The surface our antibody covers, on a Fis family transcriptional regulator from Neptuniibacter, is mostly helical, with a few loop residues. It mixes histidines, an arginine and several acidic side chains with leucines and a tyrosine.

Here is the target: MNKSDKKLEKALRESLTEVCDIALESVAGFQWITHRVDFKRFPDSLRIVAVFATDDDISHAKSHREDLYLQSLITDKLTSAGIKLKKPEKQIFLDSEQACDLQCEGDWNRKLLRY

And here is the starting antibody Fv: VH: QVQLTESGPGLVAPSQSLSITCTVSGFSLKDYHVHWVRQPPGKGLEWLVVIWLDDDTDYNSALKSRLSISKDNSKSQVFLKMNSLQTDDTAMYYCARFPPMDYWGQGTTLTVSS VL: DIELTQSPATLSVTPGDSVSLSCRASQSVSKYLHWYQQKSHESPRLLIKYASTRESGIPSRFSGSGSGTDFTLSINSVETEDFGMYFCQQGYGTTYTFGGGTKLEIK

The predicted pose of the binder on its target:
């Protein structure tokens, strides 16, 4: 990873840490957030995954527009760090620990390959 | 510094309409949902309606035909309208911020009487 | 609509007693059950969110438990400031409901 990519990765991690701190207090069932990126195709390759405890928590969040809230929060924090998503609705995903346990035996490295 | 304040007519005759306003400060209506809840004298709480951050709405099913809610994000105001008032609509009316309902207004009394 | 049944309707206790208030839902509401306190002539105050999470600033003598259909609010060593009404509220659906309330009064 070159020097420019390391600066982008740091900005990503710092911004998503701020999102995580806010979402832990305001979004029921939210647990943590992560990302995947290919810096050769940045920012279009950026995939952001917000992880909830259960699929029922995801369904509840969607029916209560907390998915829209998270999308806005993530987009705003990244924009403040100079990272502009062109299609946030196609680059931000919800997933669950429950789904990872059932589908991937709790291995998030395997689960995140789908993104 | 988060505040919600209800304002309404106080006294209304049967068959007329209620119009009450919730004025908010300390947060943006584009980021939070607002609920209306009422409480008849000496009775419990009855949930009426929500307006979601995206302007979509959900209503108490028993009252849906008589209720409407709207908001103006630029004025920080939420508007509740209820038609065809009867004496059993007499209550304290609250607005509350969600999620969670940790901030409530002080309420405004509506009396429906001849 | 999801009905919430609170029991008992009234609890008469002496300060220092420990009490439990019940809320039962007509169908599962998962963990999306909240508890409120309301004192005379005041707006409701959130105590417990999501069945068991105490709201900031709420004394540790208040605790919540349960999931699905059966929920409990516990007050360990009731203080004089705790007398008033207690309501549960489900936030599972997109239309919400409150329980009928439990009055906690001095014996």
């Amino acid at each position: 990873m070159n020097k420019s990519d390391k600066k982008l990765e740091k900005a990503l991690r710092e911004s998503l840490t701020e999102v995580c701190d806010i979402a832990l207090e305001s979004v029921a069932g939210f647990q943590w957030i992560t990302h995947r990126v290919d810096f050769k195709r940045f920012p279009d390759s950026l995939r952001i995954v917000a992880v909830f405890a259960t699929d029922d928590d995801i369904s509840h969040a969607k029916s209560h527009r907390e998915d829209l809230y998270l999308q806005s929060l993530i987009t705003d924090k990244l924009t403040s760090a100079g990272i502009k998503l062109k299609k946030p609705e196609k680059q931000i995903f919800l997933d669950s620990e429950q789904a990872c346990d059932l589908q991937c035996e709790g291995d998030w490295n395997r689960k995140l390959l789908r993104y | 510094q988060v505040q919600l304040t209800e304002s309404g007519p106080g006294l209304v005759a049967p068959s007329q309409s209620l119009s009450i306003t919730c004025t908010v400060s300390g947060f943006s209506l584009k980021d939070y949902h607002v609920h209306w809840v009422r409480q008849p004298p000496g009775k419990g709480l009855e949930w009426l309606v929500v307006i979601w951050l995206d302007d979509d709405t959900d209503y108490n099913s028993a009252l849906k035909s008589r209720l409407s809610i709207s908001k103006d994000n630029s004025k920080s105001q939420v508007f509740l309208k209820m038609n065809s008032l009867q004496t059993d609509d007499t209550a304290m009316y609250y607005c509350a911020r969600f999620p969670p309902m940790d901030y409530w207004g002080q309420g405004t009394t509506l009396t429906v009487s001849s | 609509d999801i009905e919430l049944t609170q029991s008992p309707a009234t609890l008469s206790v002496t300060p220092g007693d420990s009490v439990s208030l019940s809320c039962r839902a007509s169908q599962s509401v998962s963990k999306y059950l909240h508890w409120y306190q309301q004192k005379s002539h005041e707006s409701p105050r959130l105590l417990i969110k999501y069945a068991s999470t105490r709201e900031s600033g709420i004394p540790s003598r208040f605790s919540g438990s349960g999931s699905g259909t059966d929920f409990t609010l516990s007050i360990n060593s009731v203080e004089t400031e705790d007398f008033g009404m207690y309501f549960c509220q489900q936030g599972y659906g997109t239309t919400y409901t409150f329980g009928g309330g439990t009055k906690l009064e001095i014996k």

Residues are numbered sequentially along each chain, not by an antibody scheme. Every structure and every binding outcome here is computed, not measured. Each candidate is built on the best design so far, the baseline, and compared with it.

## Candidate 1

We begin with heavy-chain Leu53→Ile and Asp54→Tyr, plus light-chain Tyr32→His and Tyr50→Phe. The result is a predicted loss, so the starting design stays. In that design, heavy-chain Asp54 forms a salt bridge with target Arg65, and light-chain Tyr32 hydrogen-bonds to target Asp57. Removing the charge and shortening the hydrogen-bonding side chain may cost both links, but the candidate cannot be placed reliably enough to check.

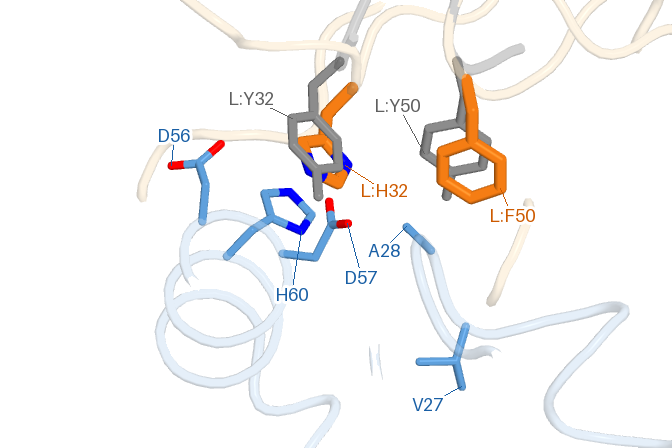
Light-chain Tyr32→His and Tyr50→Phe near target Ala28, Asp57 and His60, with old side chains gray, new ones orange and target residues blue. The close-ups each come from a single predicted structure, whose polar contacts are dashed; the text goes by what most predictions agree on, which may be fewer bonds.

## Candidate 2

Heavy-chain His33→Gln and Trp52→Gly, with light-chain Lys31→Arg and Tyr92→Glu, are expected to hurt, and we drop them. No trustworthy complex emerges. In the baseline, heavy-chain Trp52 lies against target His64 and Arg65, and glycine has no side chain to do that job. This is one plausible cause among several.

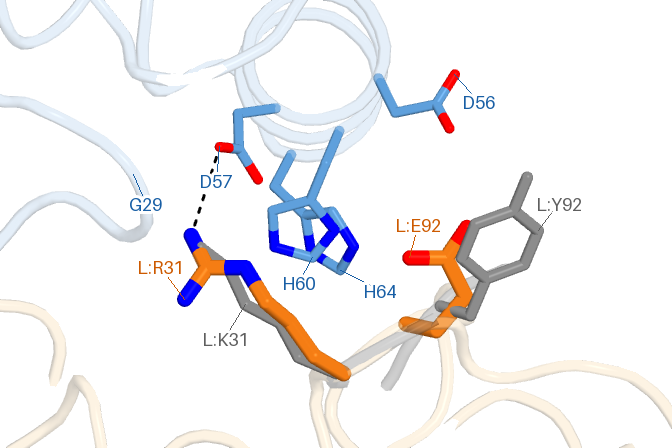
Light-chain Lys31→Arg and Tyr92→Glu beside target Asp56, Asp57, His60 and His64.

## Candidate 3

Next come heavy-chain Trp52→Tyr, Asp56→Ser and Asp58→His, with light-chain Gly91→Glu. This is a large predicted gain, and all four enter the baseline.

On the heavy chain, Tyr52 preserves the packing on target His64 and Arg65, Ser56 holds that arginine by a hydrogen bond in place of a salt bridge, and His58 stays marginal. Light-chain Glu91 keeps glycine's backbone hydrogen bonds, adds a side-chain bond to target His60, and rests against His60 and His64, although it nears the like charge of target Glu66. Elsewhere, heavy-chain Phe98 gains packing and heavy-chain Asp54 loses its salt bridge. Fuller contact around the histidines may explain the gain, but we cannot credit any one substitution.

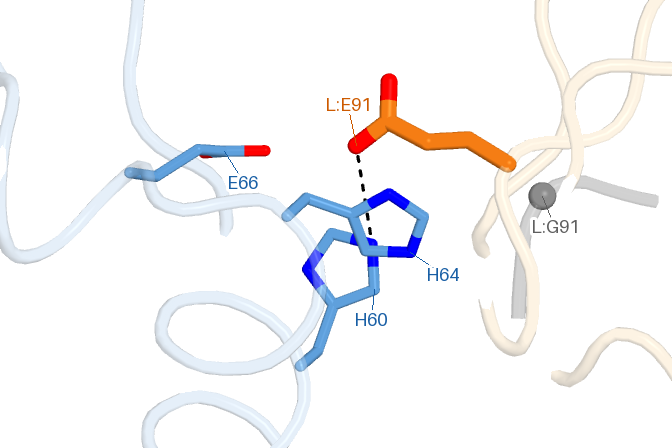
Light-chain Gly91→Glu with target His60, His64 and Glu66.

## Candidate 4

With heavy-chain Tyr52→Asp and light-chain Tyr50→His, the antibody is predicted to bind far worse, and the baseline stands. The heavy-chain tyrosine covers target His64 and Arg65, and the light-chain one covers target Ala28. Smaller, more polar replacements probably cover them poorly, though the new arrangement is uncertain.

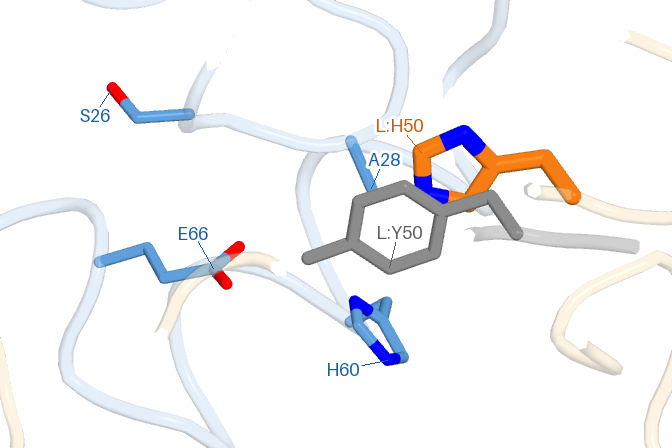
Light-chain Tyr50→His among target Ser26, Ala28, His60 and Glu66.

## Candidate 5

Heavy-chain Tyr52→Leu and Ser56→Asn bring a large predicted loss and are discarded. Both original residues touch target Arg65, and we have no dependable picture of their replacements. Leucine is hydrophobic but lacks a flat ring, which may matter against the planar groups of histidine and arginine.

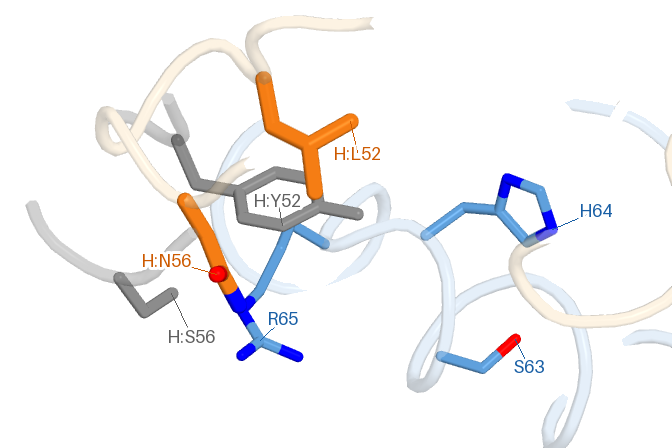
Heavy-chain Tyr52→Leu and Ser56→Asn beside target Ser63, His64 and Arg65.

## Candidate 6

Here we combine heavy-chain Leu53→Met and Ser56→Pro with light-chain Lys49→Arg and Ser56→Asp. The set is expected to hurt badly and is not kept. Proline cannot supply serine's hydrogen bond to target Arg65 and may distort the loop, while changing light-chain Lys49 could disturb its salt bridge with target Glu25. Without a reliable binding geometry, both remain guesses.

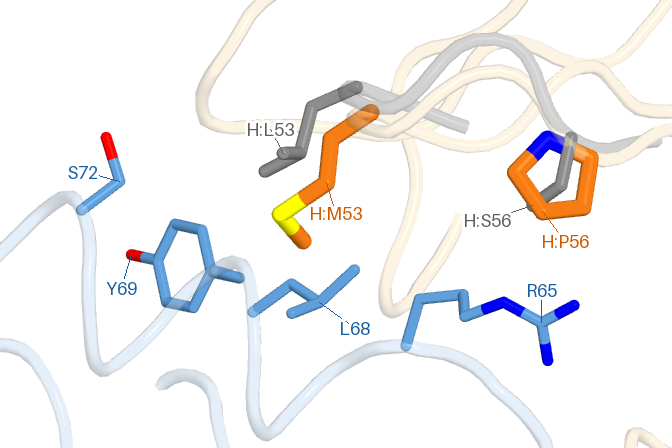
Heavy-chain Leu53→Met and Ser56→Pro, laid onto the baseline's pose, near target Arg65, Leu68 and Tyr69.

## Candidate 7

Heavy-chain Lys30→Thr leaves predicted binding about the same, so lysine stays. Either residue only grazes target Ser72, which suggests that this side chain contributes little.

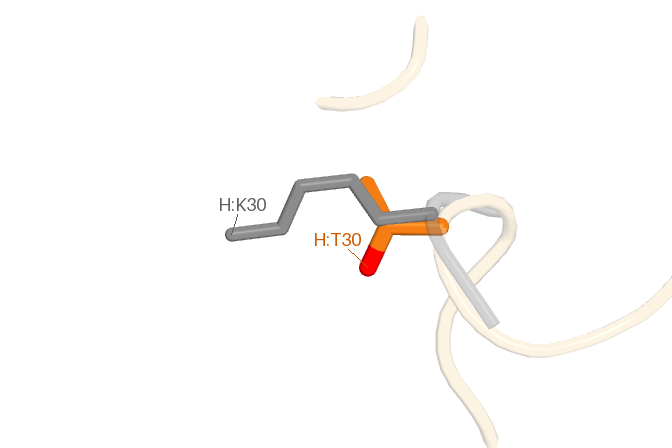
Heavy-chain Lys30→Thr, with no target residue close enough to draw.

## Candidate 8

Now take heavy-chain Tyr32→Glu and Phe98→Thr, with light-chain Tyr32→Trp and Thr94→Leu. The predicted loss is large, and the baseline holds. Heavy-chain Phe98 sits against target His64 and Glu66, whereas threonine makes no lasting contact, and neighbouring heavy-chain Pro99 loses its packing too. Light-chain Trp32 still covers target Ala28 and His60 but lacks the hydrogen bond to Asp57. New contacts, including light-chain Leu94 against target His64, apparently do not compensate.

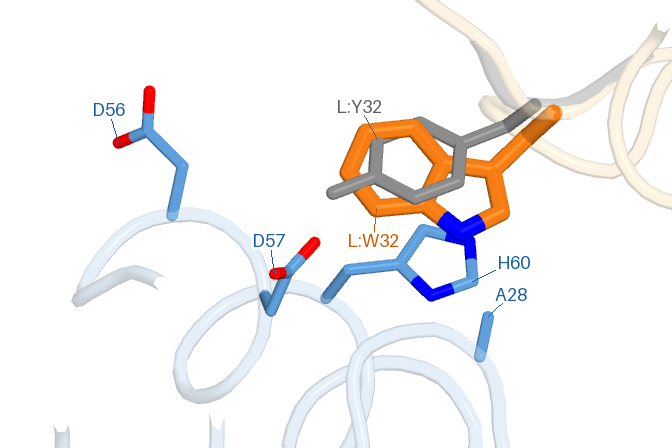
Light-chain Tyr32→Trp with target Ala28, Asp56, Asp57 and His60.

## Candidate 9

Pairing heavy-chain Tyr52→Leu with light-chain Tyr50→Thr gives a candidate predicted to bind much worse, which we set aside. Its position on the target is unresolved. As in candidate 4, the rings that meet target His64, Arg65 and Ala28 disappear together, so we cannot separate their roles.

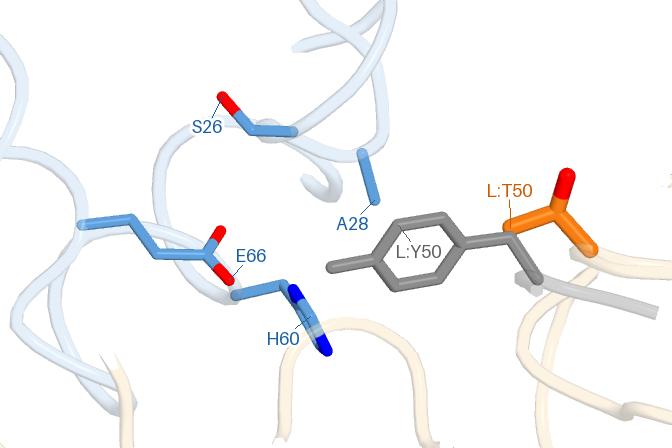
Light-chain Tyr50→Thr near target Ser26, Ala28, His60 and Glu66.

## Candidate 10

Heavy-chain Tyr52→Arg and light-chain Gly93→Asp are expected to hurt greatly, and neither is retained. The complex is again uncertain. Arginine would put a positive charge beside target Arg65, and aspartate might constrain a glycine backbone that hydrogen-bonds to target His64.

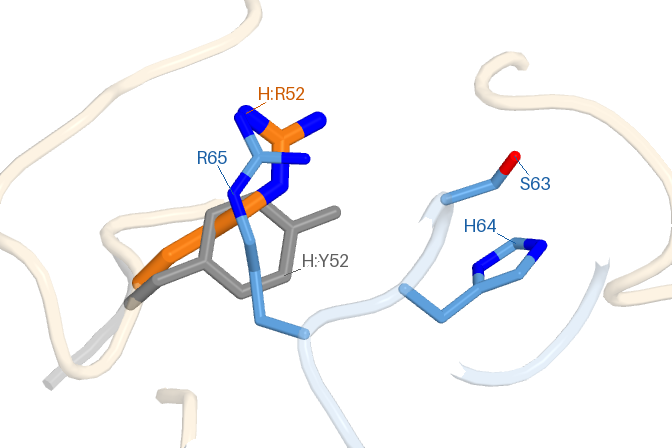
Heavy-chain Tyr52→Arg, laid onto the baseline's pose, beside target Ser63, His64 and Arg65.

## Candidate 11

Heavy-chain Asp31→Ile yields a predicted gain and joins the baseline. The aspartate hydrogen-bonds to target Ser72 but sits close to another negative charge, target Asp76. Isoleucine instead nestles against target Tyr69, Ser72, Leu73 and Asp76, while heavy-chain Tyr32 gains a hydrogen bond to that tyrosine. Here the credit belongs to one substitution. Its likely advantage is that it relieves repulsion while covering a partly hydrophobic helix face.

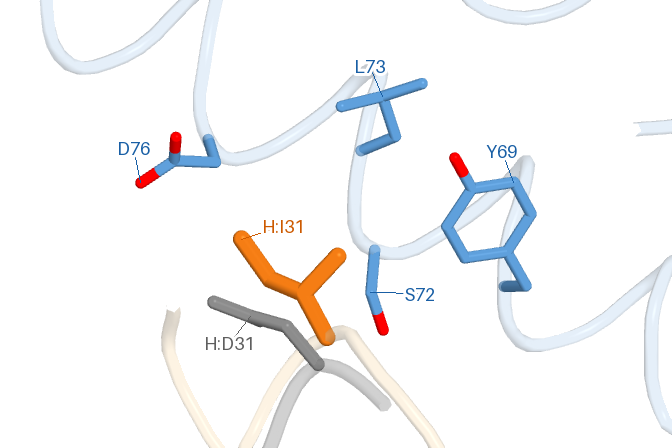
Heavy-chain Asp31→Ile with target Tyr69, Ser72, Leu73 and Asp76.

## Candidate 12

This candidate carries heavy-chain Leu53→Ser, Ser56→Tyr and His58→Asp, plus light-chain Tyr96→Ser. It is predicted to bind worse, so we keep the baseline. The new serines give up heavy-chain Leu53's packing on target Leu68 and light-chain Tyr96's hydrogen bond and packing with target His64. The antibody also shifts, and heavy-chain Ile31 loses its packing on target Tyr69, Ser72 and Leu73. Notice that even an unchanged residue can lose its contacts.

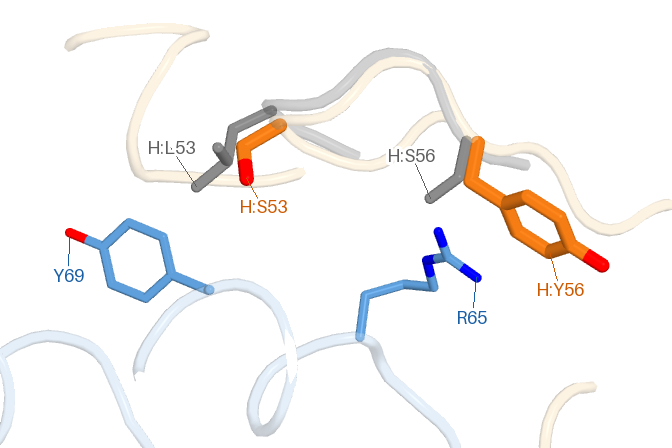
Heavy-chain Leu53→Ser and Ser56→Tyr near target Arg65 and Tyr69, with the old binder laid onto the new pose.

## Candidate 13

With heavy-chain Leu53→Ile and light-chain Gly93→Ser, the antibody is predicted to bind better, and both carry forward. Isoleucine keeps the contact with target Leu68, and heavy-chain Asp54 regains its salt bridge to target Arg65. Meanwhile, target His64 loses its backbone hydrogen bond from light-chain position 93 and its packing with light-chain Glu91. The restored bridge may outweigh those losses, but the contacts do not settle it. The same isoleucine appears in candidate 1, so a losing group does not condemn each member.

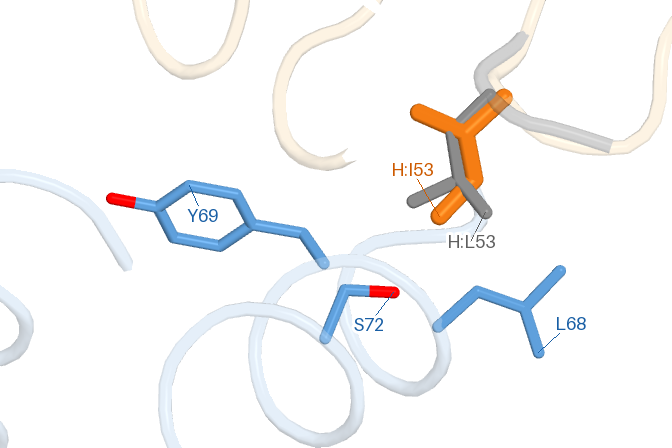
Heavy-chain Leu53→Ile beside target Leu68, Tyr69 and Ser72.

## Candidate 14

Heavy-chain Ser56→Tyr and Pro99→Asp produce a large predicted loss, leaving the baseline in place. Tyrosine trades the hydrogen bond to target Arg65 for packing. Proline rests on target Glu66 and Tyr69, whereas aspartate merely brushes target Ser26, and heavy-chain Ile31, Tyr32 and Phe98 also lose contacts. An acid may be unwelcome so near the target's Glu66.

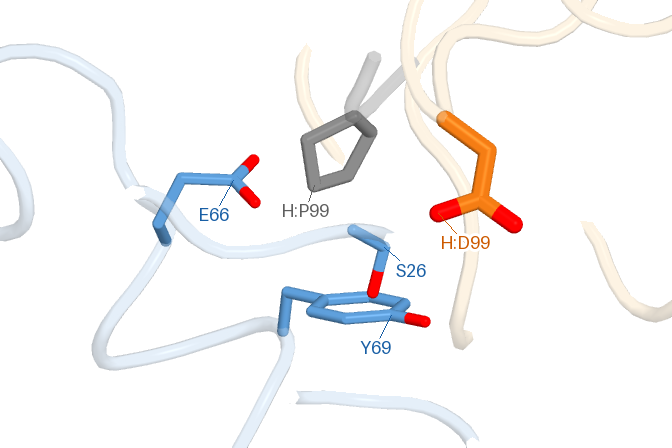
Heavy-chain Pro99→Asp with target Ser26, Glu66 and Tyr69.

## Candidate 15

Consider heavy-chain Tyr32→Asn and Ile53→Tyr, with light-chain Ser93→Trp and Tyr96→Asn. Together they are expected to hurt severely, and none is kept. The asparagines give up the hydrogen bonds and packing that the tyrosines make with target Tyr69 and His64. Heavy-chain Tyr53 engages target Tyr69 instead of Leu68, and light-chain Trp93 makes a backbone hydrogen bond to target His64, but heavy-chain Ile31 loses part of its helix contact. Rings added elsewhere seem not to replace those removed.

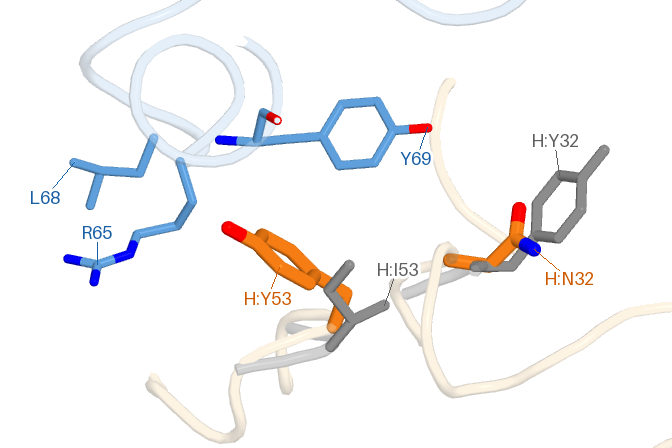
Heavy-chain Ile53→Tyr and Tyr32→Asn near target Arg65, Leu68 and Tyr69, with the old binder laid onto the new pose.

## Candidate 16

Heavy-chain Tyr52→Phe is predicted to be about neutral, and tyrosine stays. Phenylalanine lies against target His64 and Arg65 just as tyrosine does, suggesting that the ring does the work and the hydroxyl is dispensable.

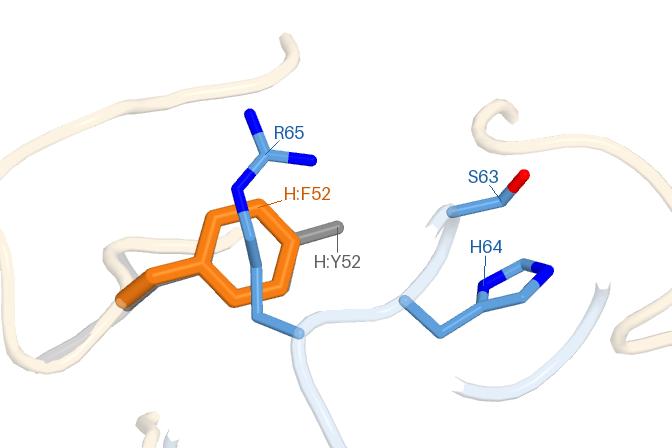
Heavy-chain Tyr52→Phe beside target Ser63, His64 and Arg65.

## What the predictions favor

The best design overall is candidate 13, predicted to bind far better than the start. It carries heavy-chain Asp31→Ile, Trp52→Tyr, Leu53→Ile, Asp56→Ser and Asp58→His, with light-chain Gly91→Glu and Gly93→Ser.

Here is its sequence: VH: QVQLTESGPGLVAPSQSLSITCTVSGFSLKIYHVHWVRQPPGKGLEWLVVIYIDDSTHYNSALKSRLSISKDNSKSQVFLKMNSLQTDDTAMYYCARFPPMDYWGQGTTLTVSS VL: DIELTQSPATLSVTPGDSVSLSCRASQSVSKYLHWYQQKSHESPRLLIKYASTRESGIPSRFSGSGSGTDFTLSINSVETEDFGMYFCQQEYSTTYTFGGGTKLEIK

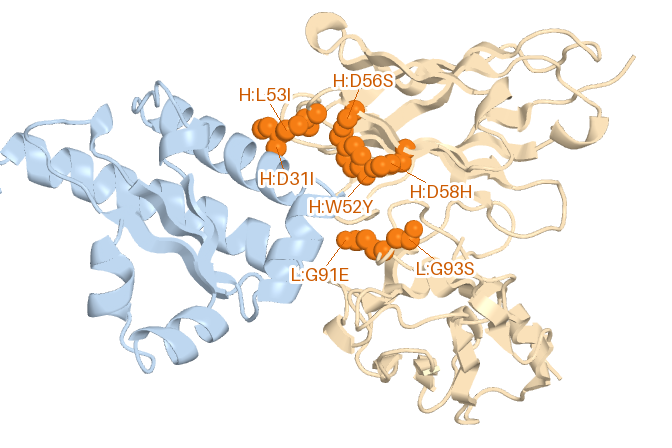
The whole final complex, with the target pale blue, the binder pale orange and side chains that differ from the start as orange spheres.

Around target His60, His64 and Arg65, the predictions favor rings supported by polar partners. They prefer an aromatic residue at heavy-chain position 52: every nonaromatic replacement accompanies a predicted loss, though none is tested alone. Heavy-chain Phe98 and light-chain Tyr32 and Tyr96 supply further rings, while heavy-chain Asp54 and Ser56 and light-chain Glu91 provide charge pairing and hydrogen bonds.

Along the target helix from Leu68 to Asp76, they favor hydrophobic packing, most clearly from heavy-chain Ile31, supported by heavy-chain Tyr32, Ile53 and Pro99. Light-chain Lys49 and Tyr50 hold the target's Glu25 to Ala28 stretch with a positive charge and a ring.

The predictions argue against swapping contact rings for small polar side chains, and against acids at heavy-chain position 31 and probably 99, which face target acids. Light-chain Glu91 suggests that a nearby like charge can be tolerated when the side chain also hydrogen-bonds and packs well.